The target, a STAS domain protein from Methanoregulaceae: MELQCENRGEIRVVRVSGRIDSSNADEFSRDIRRVITGGSRQLLLDFAGVPYINSAGLRAVLVAAKSLKMPGDRCVICGLSPEVKEIFELAGFMNILRTYPSVDDAITHW

The starting antibody Fv: VH: EVQLLESGGGLVQPGGSLRLTCATSGFSISEFLMSWVRQAPGKGLEWVSSYSASLDRTYYADSVKGRFTISRDNSKSTLSLHMNSLRAEDSALYFCAKLSFLPASEDSLTSWGQGTLVTVSS VL: DIQMTQSPSTLSASVGDRVTITCRASQSTDGDIAWYQQKPGKAPKLLIYTTFNLESGVPSRFSGSGSGTEFTLTISSLQPDDFATYYCQHYSPRSFTFGQGTKVEIK

A model of the two together, with the target as the first chain:
Amino acid sequence: MELQCENRGEIRVVRVSGRIDSSNADEFSRDIRRVITGGSRQLLLDFAGVPYINSAGLRAVLVAAKSLKMPGDRCVICGLSPEVKEIFELAGFMNILRTYPSVDDAITHW
Amino acid sequence: EVQLLESGGGLVQPGGSLRLTCATSGFSISEFLMSWVRQAPGKGLEWVSSYSASLDRTYYADSVKGRFTISRDNSKSTLSLHMNSLRAEDSALYFCAKLSFLPASEDSLTSWGQGTLVTVSS
Amino acid sequence: DIQMTQSPSTLSASVGDRVTITCRASQSTDGDIAWYQQKPGKAPKLLIYTTFNLESGVPSRFSGSGSGTEFTLTISSLQPDDFATYYCQHYSPRSFTFGQGTKVEIK
Repeated sequence: MELQCENRGEIRVVRVSGRIDSSNADEFSRDIRRVITGGSRQLLLDFAGVPYINSAGLRAVLVAAKSLKMPGDRCVICGLSPEVKEIFELAGFMNILRTYPSVDDAITHW
Repeated sequence: EVQLLESGGGLVQPGGSLRLTCATSGFSISEFLMSWVRQAPGKGLEWVSSYSASLDRTYYADSVKGRFTISRDNSKSTLSLHMNSLRAEDSALYFCAKLSFLPASEDSLTSWGQGTLVTVSS
Repeated sequence: DIQMTQSPSTLSASVGDRVTITCRASQSTDGDIAWYQQKPGKAPKLLIYTTFNLESGVPSRFSGSGSGTEFTLTISSLQPDDFATYYCQHYSPRSFTFGQGTKVEIK
């Protein structure tokens, strides 16, 4: 599991690659926290390279989204596979996060 | 205030059909997996069917596959279960459920209706 | 399909007792296990989800544990309100499976 970061204007785009499971969920949580403490308040998580995420990984996403709670802050997800989208749905994430098919779609509707 | 209100239960002959309806309010059914769960008198809980909103897909327990059809109407905020070829073993209290297991939510993660009774008897 | 085998079927206990209920999954899981309490004529009430997490408003005497194929619900000191039937449940986006239930009765 790896993170690659880039900026699209004010938006910090974080590309996540690989499975998020018990072996790396703590690392994922720490890495996401570092991106947020690095200053960006407009966060786009690109999950196109993520085939699976467990409950601990979902908690890390939730903590990140909740830490962006100031007016004007934003945390958006894109690129969910059908399998991961069902995981998000069962966890109730569809009612707390906006999702888009791709990075370009998310930025277009920002 | 989340509410799920089941209706459409009743007495039906073997081989008959019945349509159950779950009226929902206080949340958007387009954002949750919605399920039917049943409980025969004196027995345990049995999952029947689910509707995945995100993929617009349906899932069924083997015991009802081919006989039951789950459907949803987002504009009316309703979930339905169309039951055909009913058998005595389908007699149960049928619950509608919003199942969500999100940690650290201030709202209830899951919500269940009170159920509607289906009795299949000659 | 994952099957959940719950034990015991019936448990007699007194107020103040420590109660443990076990569920075994037919194959290893990622800990997507919930526990419910149900009283006659009522809908199930969620107690525990994702093996360990207590639902809001559930007393701290309830706890969950386990991994892989074996999961437990523990009531550290049984109270009068806890006499009920308990169900474990494995959940996935595509199917749910309940254990057969454990009735906790007054001794």

The site centered on a helical stretch of the target bearing E86, E89 and L90, and on the following loop, G92 to I96. The second heavy-chain binding loop met the two glutamates, while the third loops of both chains gathered around L90. Numbering is sequential along each chain, and residues without a chain label belong to the target. All structures and binding effects were computed with a model rather than measured.

Trial 1 made the heavy-chain substitutions E31N/S100T in the starting design, the first template. The glutamate had rested against N95, and the serine had grazed L90, A91 and G92. The pair was predicted to boost binding and became the template. The asparagine reached M94 as well as N95, while the threonine remained marginal. Elsewhere, heavy-chain F32 gained contact with G92, and heavy-chain S52 a hydrogen bond to E86. Removing a negative charge near an acidic surface may have helped, though neither substitution was tested alone.

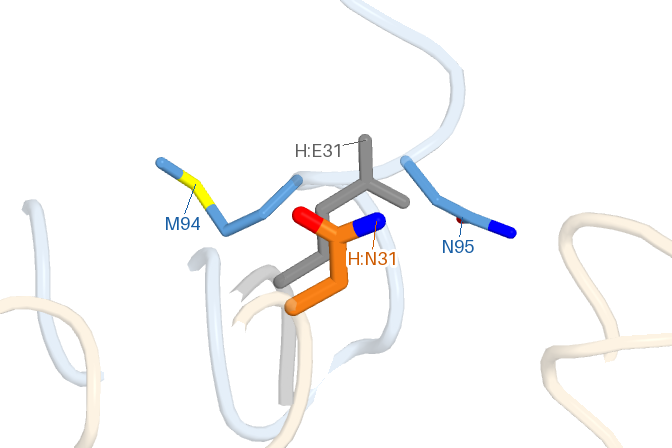
Heavy-chain E31N beside M94 and N95, with the old side chain gray, the new one orange and target residues blue. These views use one predicted model apiece and draw its polar contacts as dashes; some don't hold up in repeat predictions, and the text doesn't count them.

Trial 2 introduced heavy-chain T100W, where threonine had skimmed L90, A91 and G92. The predicted loss was large, and the complex could not be modelled reliably. The indole ring probably needed more room than this position offered.

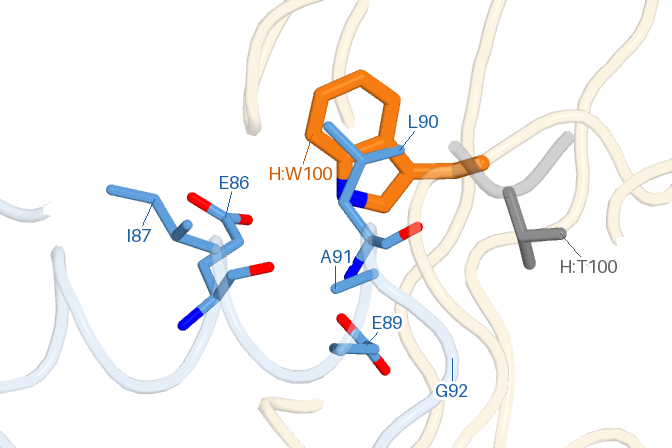
Heavy-chain T100W, overlaid on the template's pose, near L90, A91 and G92.

Trial 3 combined heavy-chain S54Y/T100F with light-chain D30Y. The serine had touched K85 and hydrogen-bonded to E89, the threonine had lain near L90, and the aspartate had hydrogen-bonded to S22 and Y52. The variant ranked far worse, with no dependable placement on the target. Three aromatic rings may have crowded sites suited to small polar groups.

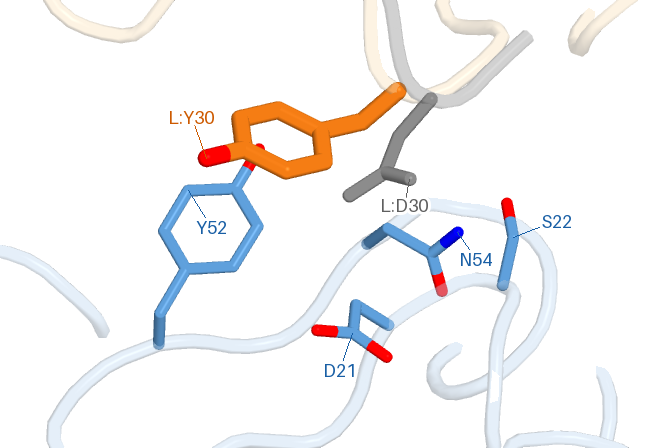
Light-chain D30Y with D21, S22, Y52 and N54.

Trial 4 tested heavy-chain A53Y, at an alanine whose backbone hydrogen-bonded to E89. It was predicted to diminish binding sharply. No trustworthy structure emerged, but a bulky ring could have kept the loop from fitting around the glutamate.

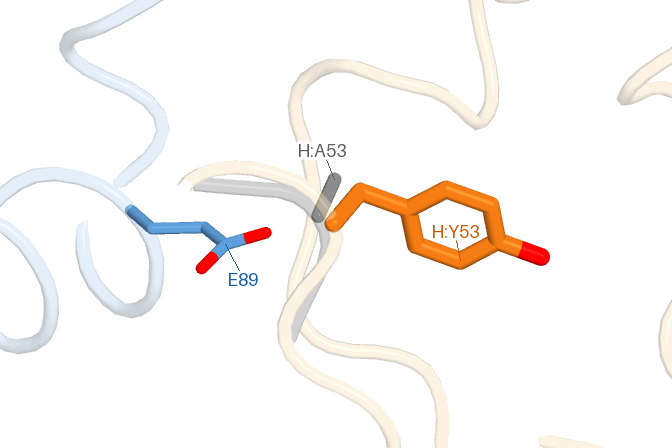
Heavy-chain A53Y beside E89.

In trial 5, heavy-chain S52N replaced a serine hydrogen-bonded to both E86 and E89. A large predicted loss followed, and the binding geometry was uncertain. Asparagine also donates hydrogen bonds, so its greater length was a plausible cause.

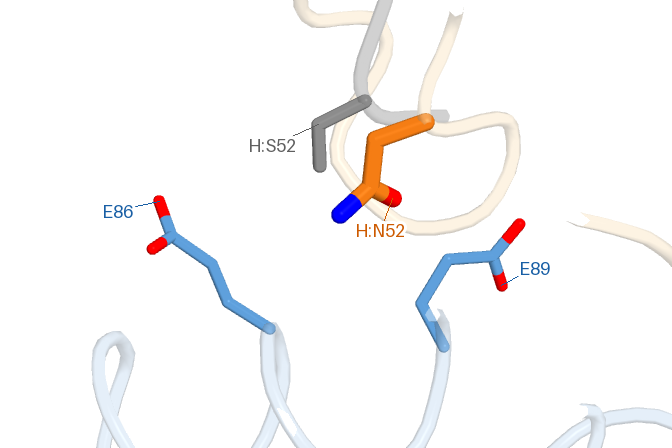
Heavy-chain S52N with E86 and E89.

Trial 6 made heavy-chain F32Y/L102I/P103D. The phenylalanine had contacted G92 and N95, the leucine had lain against L58, R59, A91 and F93, and the proline had brushed K66. The predicted effect was negative. Tyrosine kept the same partners, but isoleucine gave up R59 and F93 while gaining S55, and aspartate only grazed A91. Heavy-chain F101 also lost S55, L58 and A91, suggesting a less snug fit for the whole loop.

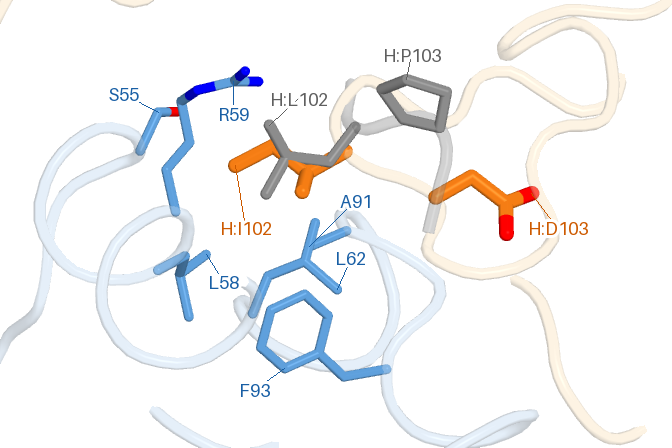
Heavy-chain L102I/P103D near S55, L58, R59, A91 and F93.

Trial 7, light-chain F96S, exchanged a ring that rested on L90 for a small polar group. It ranked worse. The serine made no lasting contact, and heavy-chain F101 again lost S55, L58 and A91. The light-chain ring probably both covered L90 and supported neighboring packing.

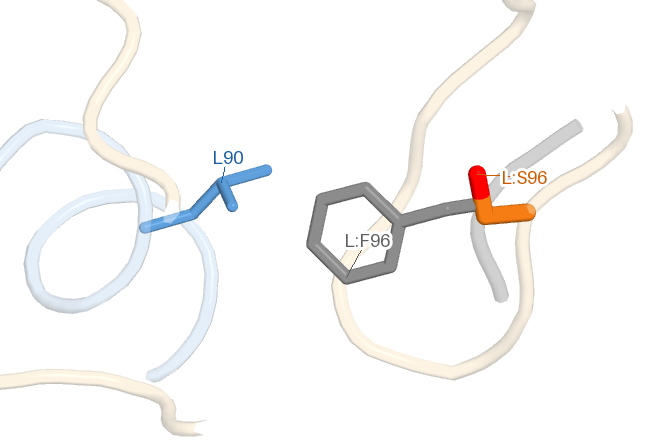
Light-chain F96S beside L90.

Trial 8 introduced heavy-chain A53G/T100D. The alanine had bonded to E89 through its backbone, and the threonine had bordered L90, A91 and G92. Predicted binding fell steeply, leaving no credible model of the complex. Glycine may have loosened its loop, or aspartate may have brought charge into a poorly hydrated space.

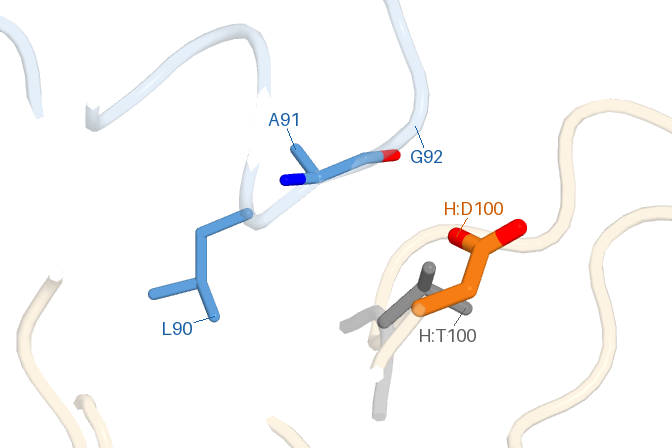
Heavy-chain T100D with L90, A91 and G92.

Trial 9 paired heavy-chain F101G with light-chain P93R. The phenylalanine had contacted S55, L58, L90 and A91 and shared a backbone hydrogen bond with L90, while the proline had touched E86 and L90. The pair ranked far worse and could not be positioned reliably. Disrupting the nonpolar cover of L90 from both chains was a likely reason.

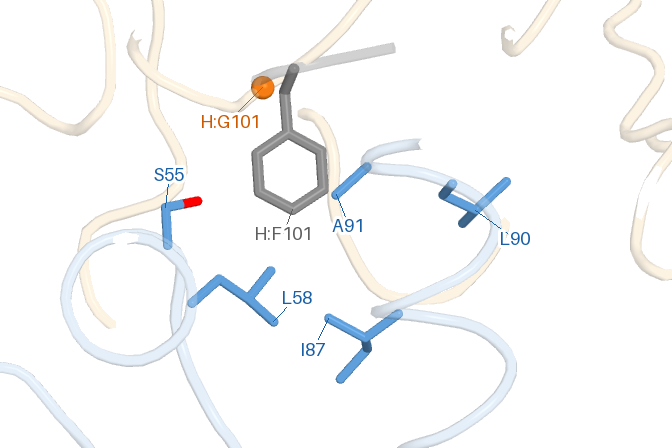
Heavy-chain F101G among S55, L58, I87, L90 and A91.

Trial 10 combined heavy-chain Y59N/F101L with light-chain Y49Q. The heavy-chain tyrosine had hydrogen-bonded to E86, the phenylalanine had met S55, L58, L90 and A91, and the light-chain framework tyrosine had grazed R59. The result was a predicted gain, and all three were carried forward. Leucine retained S55, L90 and the backbone bond, whereas the two amides made little or no contact. Heavy-chain R57 formed a salt bridge with E86, heavy-chain S52 lost its bond to that glutamate, and light-chain T50 gained a hydrogen bond to R59. Smaller side chains may have let these neighbors engage, although no single substitution could be credited.

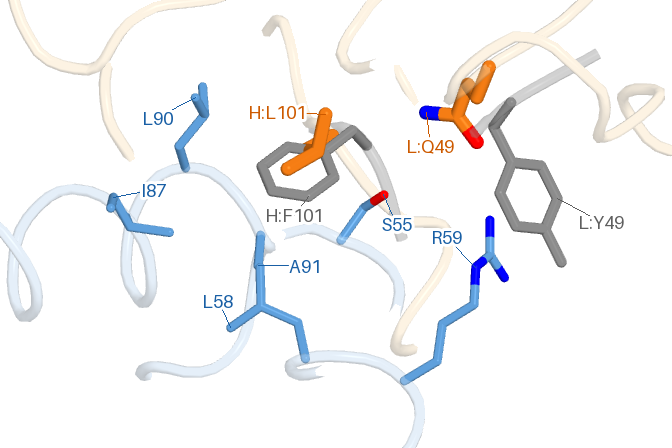
Heavy-chain F101L and light-chain Y49Q near S55, L58, R59 and L90.

Trial 11 tested heavy-chain L55T, where leucine had leaned on P82 and E86. The variant ranked better and became the template. Threonine kept both contacts and added a hydrogen bond to E86, and light-chain P93 gained contact with L90. A hydroxyl probably suited the carboxylate better than a hydrocarbon did.

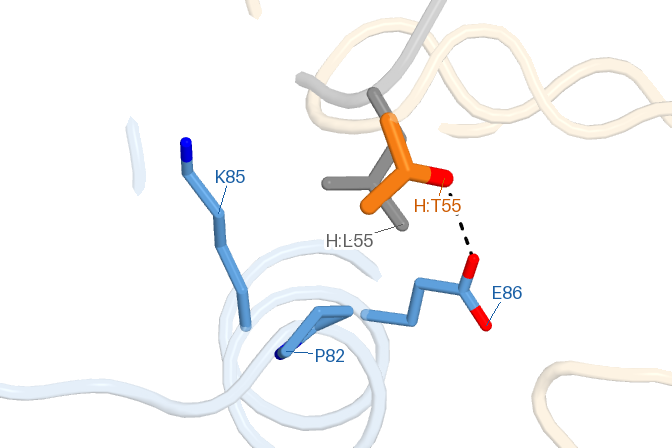
Heavy-chain L55T with P82, K85 and E86.

Trial 12 made heavy-chain S52H, at a serine now hydrogen-bonded to E89 alone. The predicted effect was strongly negative. Histidine still bonded to E89 and also touched E86, but distant contacts shifted, with heavy-chain A104 losing its bond to K66 and light-chain T50 its bond to R59. The ring may have fitted only by displacing the antibody.

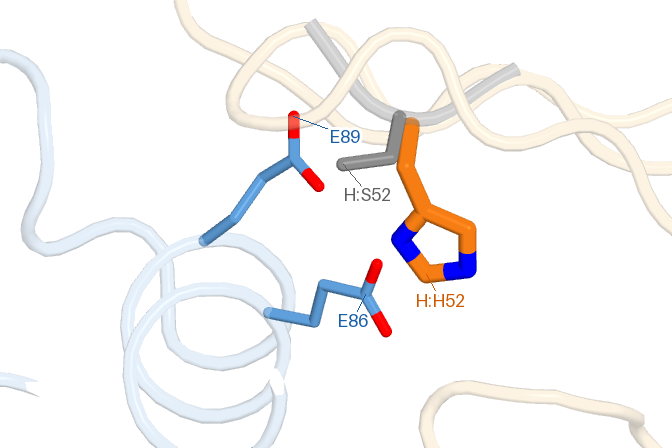
Heavy-chain S52H with E86 and E89.

In trial 13, light-chain D30Q replaced an aspartate that hydrogen-bonded to S22 and Y52 and touched N54. Predicted binding was essentially unchanged, and the template was retained. Glutamine lay against D21, Y52 and N54 and bonded to N54 and the S22 backbone, apparently an even trade.

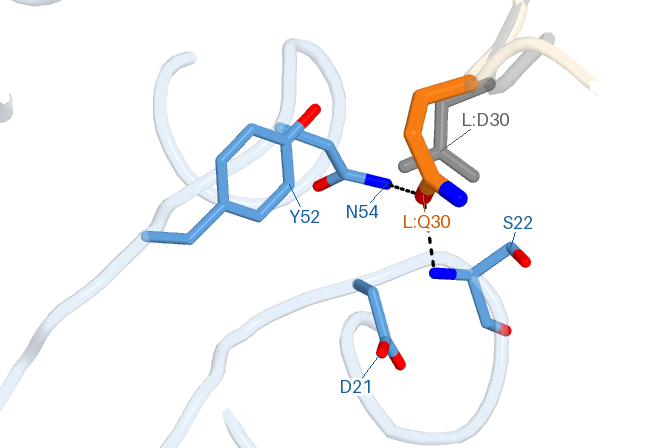
Light-chain D30Q with D21, S22, Y52 and N54.

Trial 14 introduced heavy-chain S54L/S108L. The first serine had hydrogen-bonded to E89, the second to the G92 backbone. The variant ranked far worse and yielded no reliable complex. Leucine's side chain cannot form hydrogen bonds, so lost polar contacts or added bulk could have been responsible.

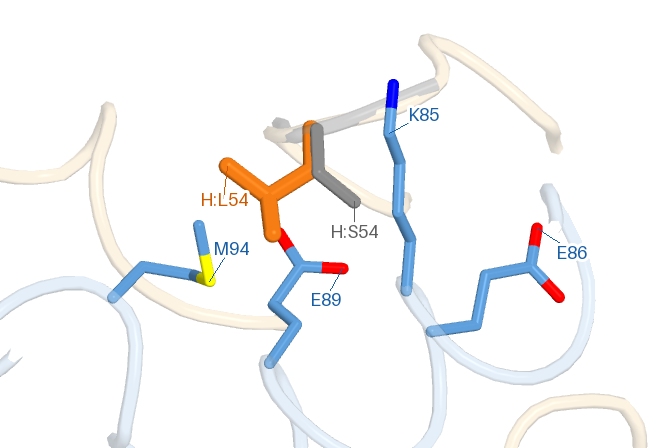
Heavy-chain S54L near K85, E86, E89 and M94.

Trial 15 made heavy-chain F32T/S54E/L102I. The phenylalanine had covered G92 and N95, the serine had engaged K85 and E89, and the leucine had touched L58, R59 and F93. Together the substitutions were predicted to diminish binding greatly. Threonine scarcely reached the target, isoleucine lost F93, and the new glutamate, though touching M94, put its charge close to E89. Repulsion and thinner packing probably both contributed.

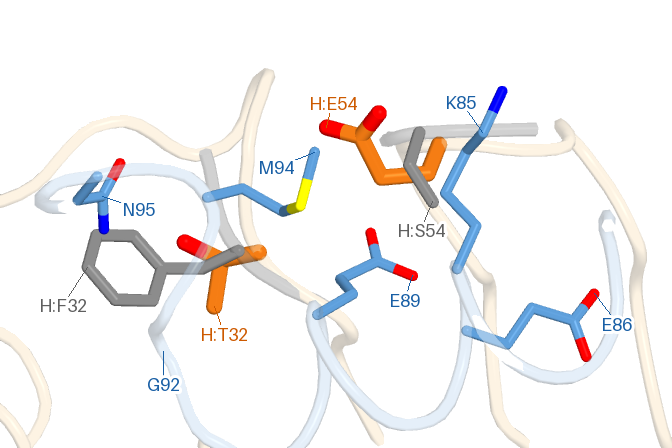
Heavy-chain F32T/S54E near K85, E89, G92, M94 and N95.

Trial 16 tested heavy-chain S54F/L102Y, again replacing the serine at E89 and the leucine at L58, R59 and F93. The predicted loss was large. Phenylalanine reached M94 but kept only the backbone bond to E89. Tyrosine added L62, A91 and a hydrogen bond to R59 but lost F93, and nearby heavy-chain A104 lost L62 and K66. The added contacts apparently did not compensate.

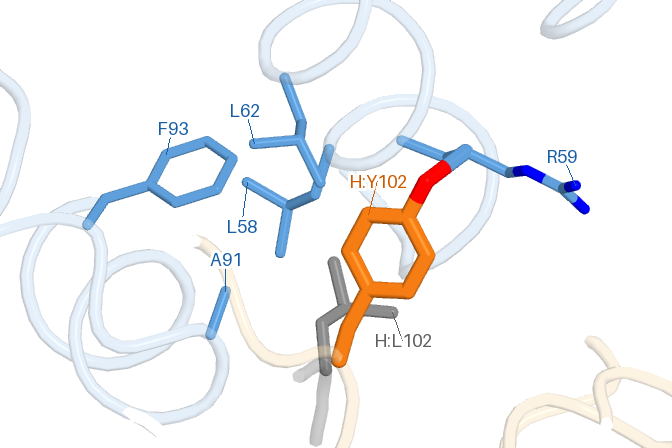
Heavy-chain L102Y among L58, R59, L62, A91 and F93.

Trial 17 introduced heavy-chain L33I/T100D, where leucine had rested on E89 and threonine had just reached L90. It ranked far worse. Isoleucine added L90 and aspartate bonded to the G92 backbone, but heavy-chain N31, F32 and S54 lost packing against M94, G92 and E89, respectively. Partial burial of the aspartate could explain both this result and trial 8, although it was never tested alone.

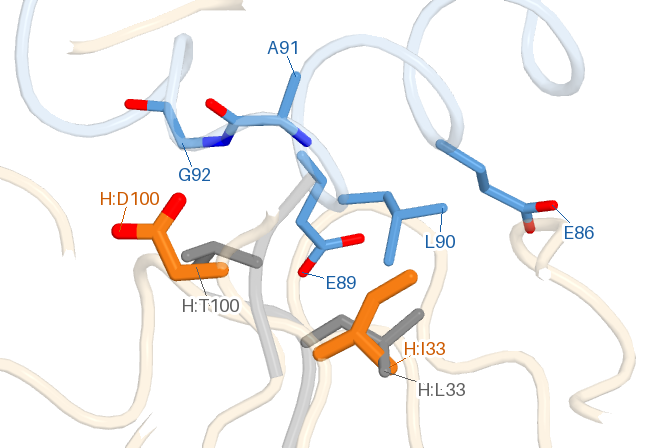
Heavy-chain L33I/T100D near E89, L90, A91 and G92.

The best design came from trial 11, carried heavy-chain E31N/L55T/Y59N/S100T/F101L and light-chain Y49Q, and ranked far better than the start in predicted binding: VH: EVQLLESGGGLVQPGGSLRLTCATSGFSISNFLMSWVRQAPGKGLEWVSSYSASTDRTNYADSVKGRFTISRDNSKSTLSLHMNSLRAEDSALYFCAKLTLLPASEDSLTSWGQGTLVTVSS VL: DIQMTQSPSTLSASVGDRVTITCRASQSTDGDIAWYQQKPGKAPKLLIQTTFNLESGVPSRFSGSGSGTEFTLTISSLQPDDFATYYCQHYSPRSFTFGQGTKVEIK

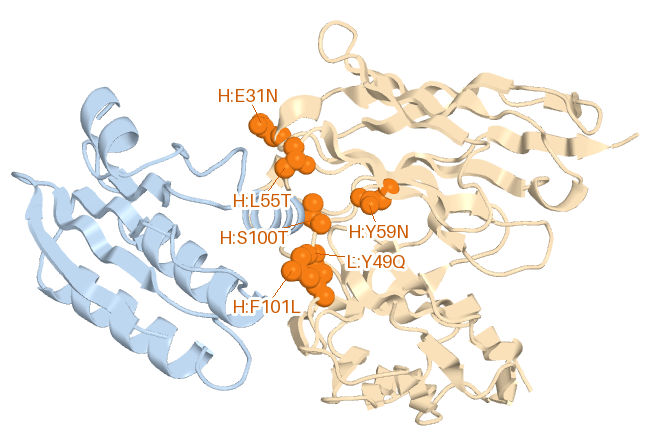
The final complex, with the target pale blue, the antibody pale orange and side chains that differ from the start as orange spheres.

Against this target, the predictions favored small residues and hydrogen-bond donors at the acidic helix. Heavy-chain S52, A53 and S54 held E89, while heavy-chain T55 and R57 and light-chain R94 offered E86 a hydroxyl and positive charges. L90 called for hydrophobic cover, supplied by heavy-chain L101 and light-chain Y91, P93 and F96. Heavy-chain L102 spanned L58 and F93, and the neutral amide and aromatic ring of heavy-chain N31 and F32 met the loop around N95. Light-chain position 30 accepted either aspartate or glutamine.

The predictions disfavored larger side chains at heavy-chain positions 52 and 53, tryptophan at heavy-chain position 100, and loss of the light-chain F96 ring. With less certainty, since the substitutions came in groups, they also argued against bulk or negative charge at heavy-chain position 54, aspartate at heavy-chain position 100, and replacements of heavy-chain L102 that gave up F93.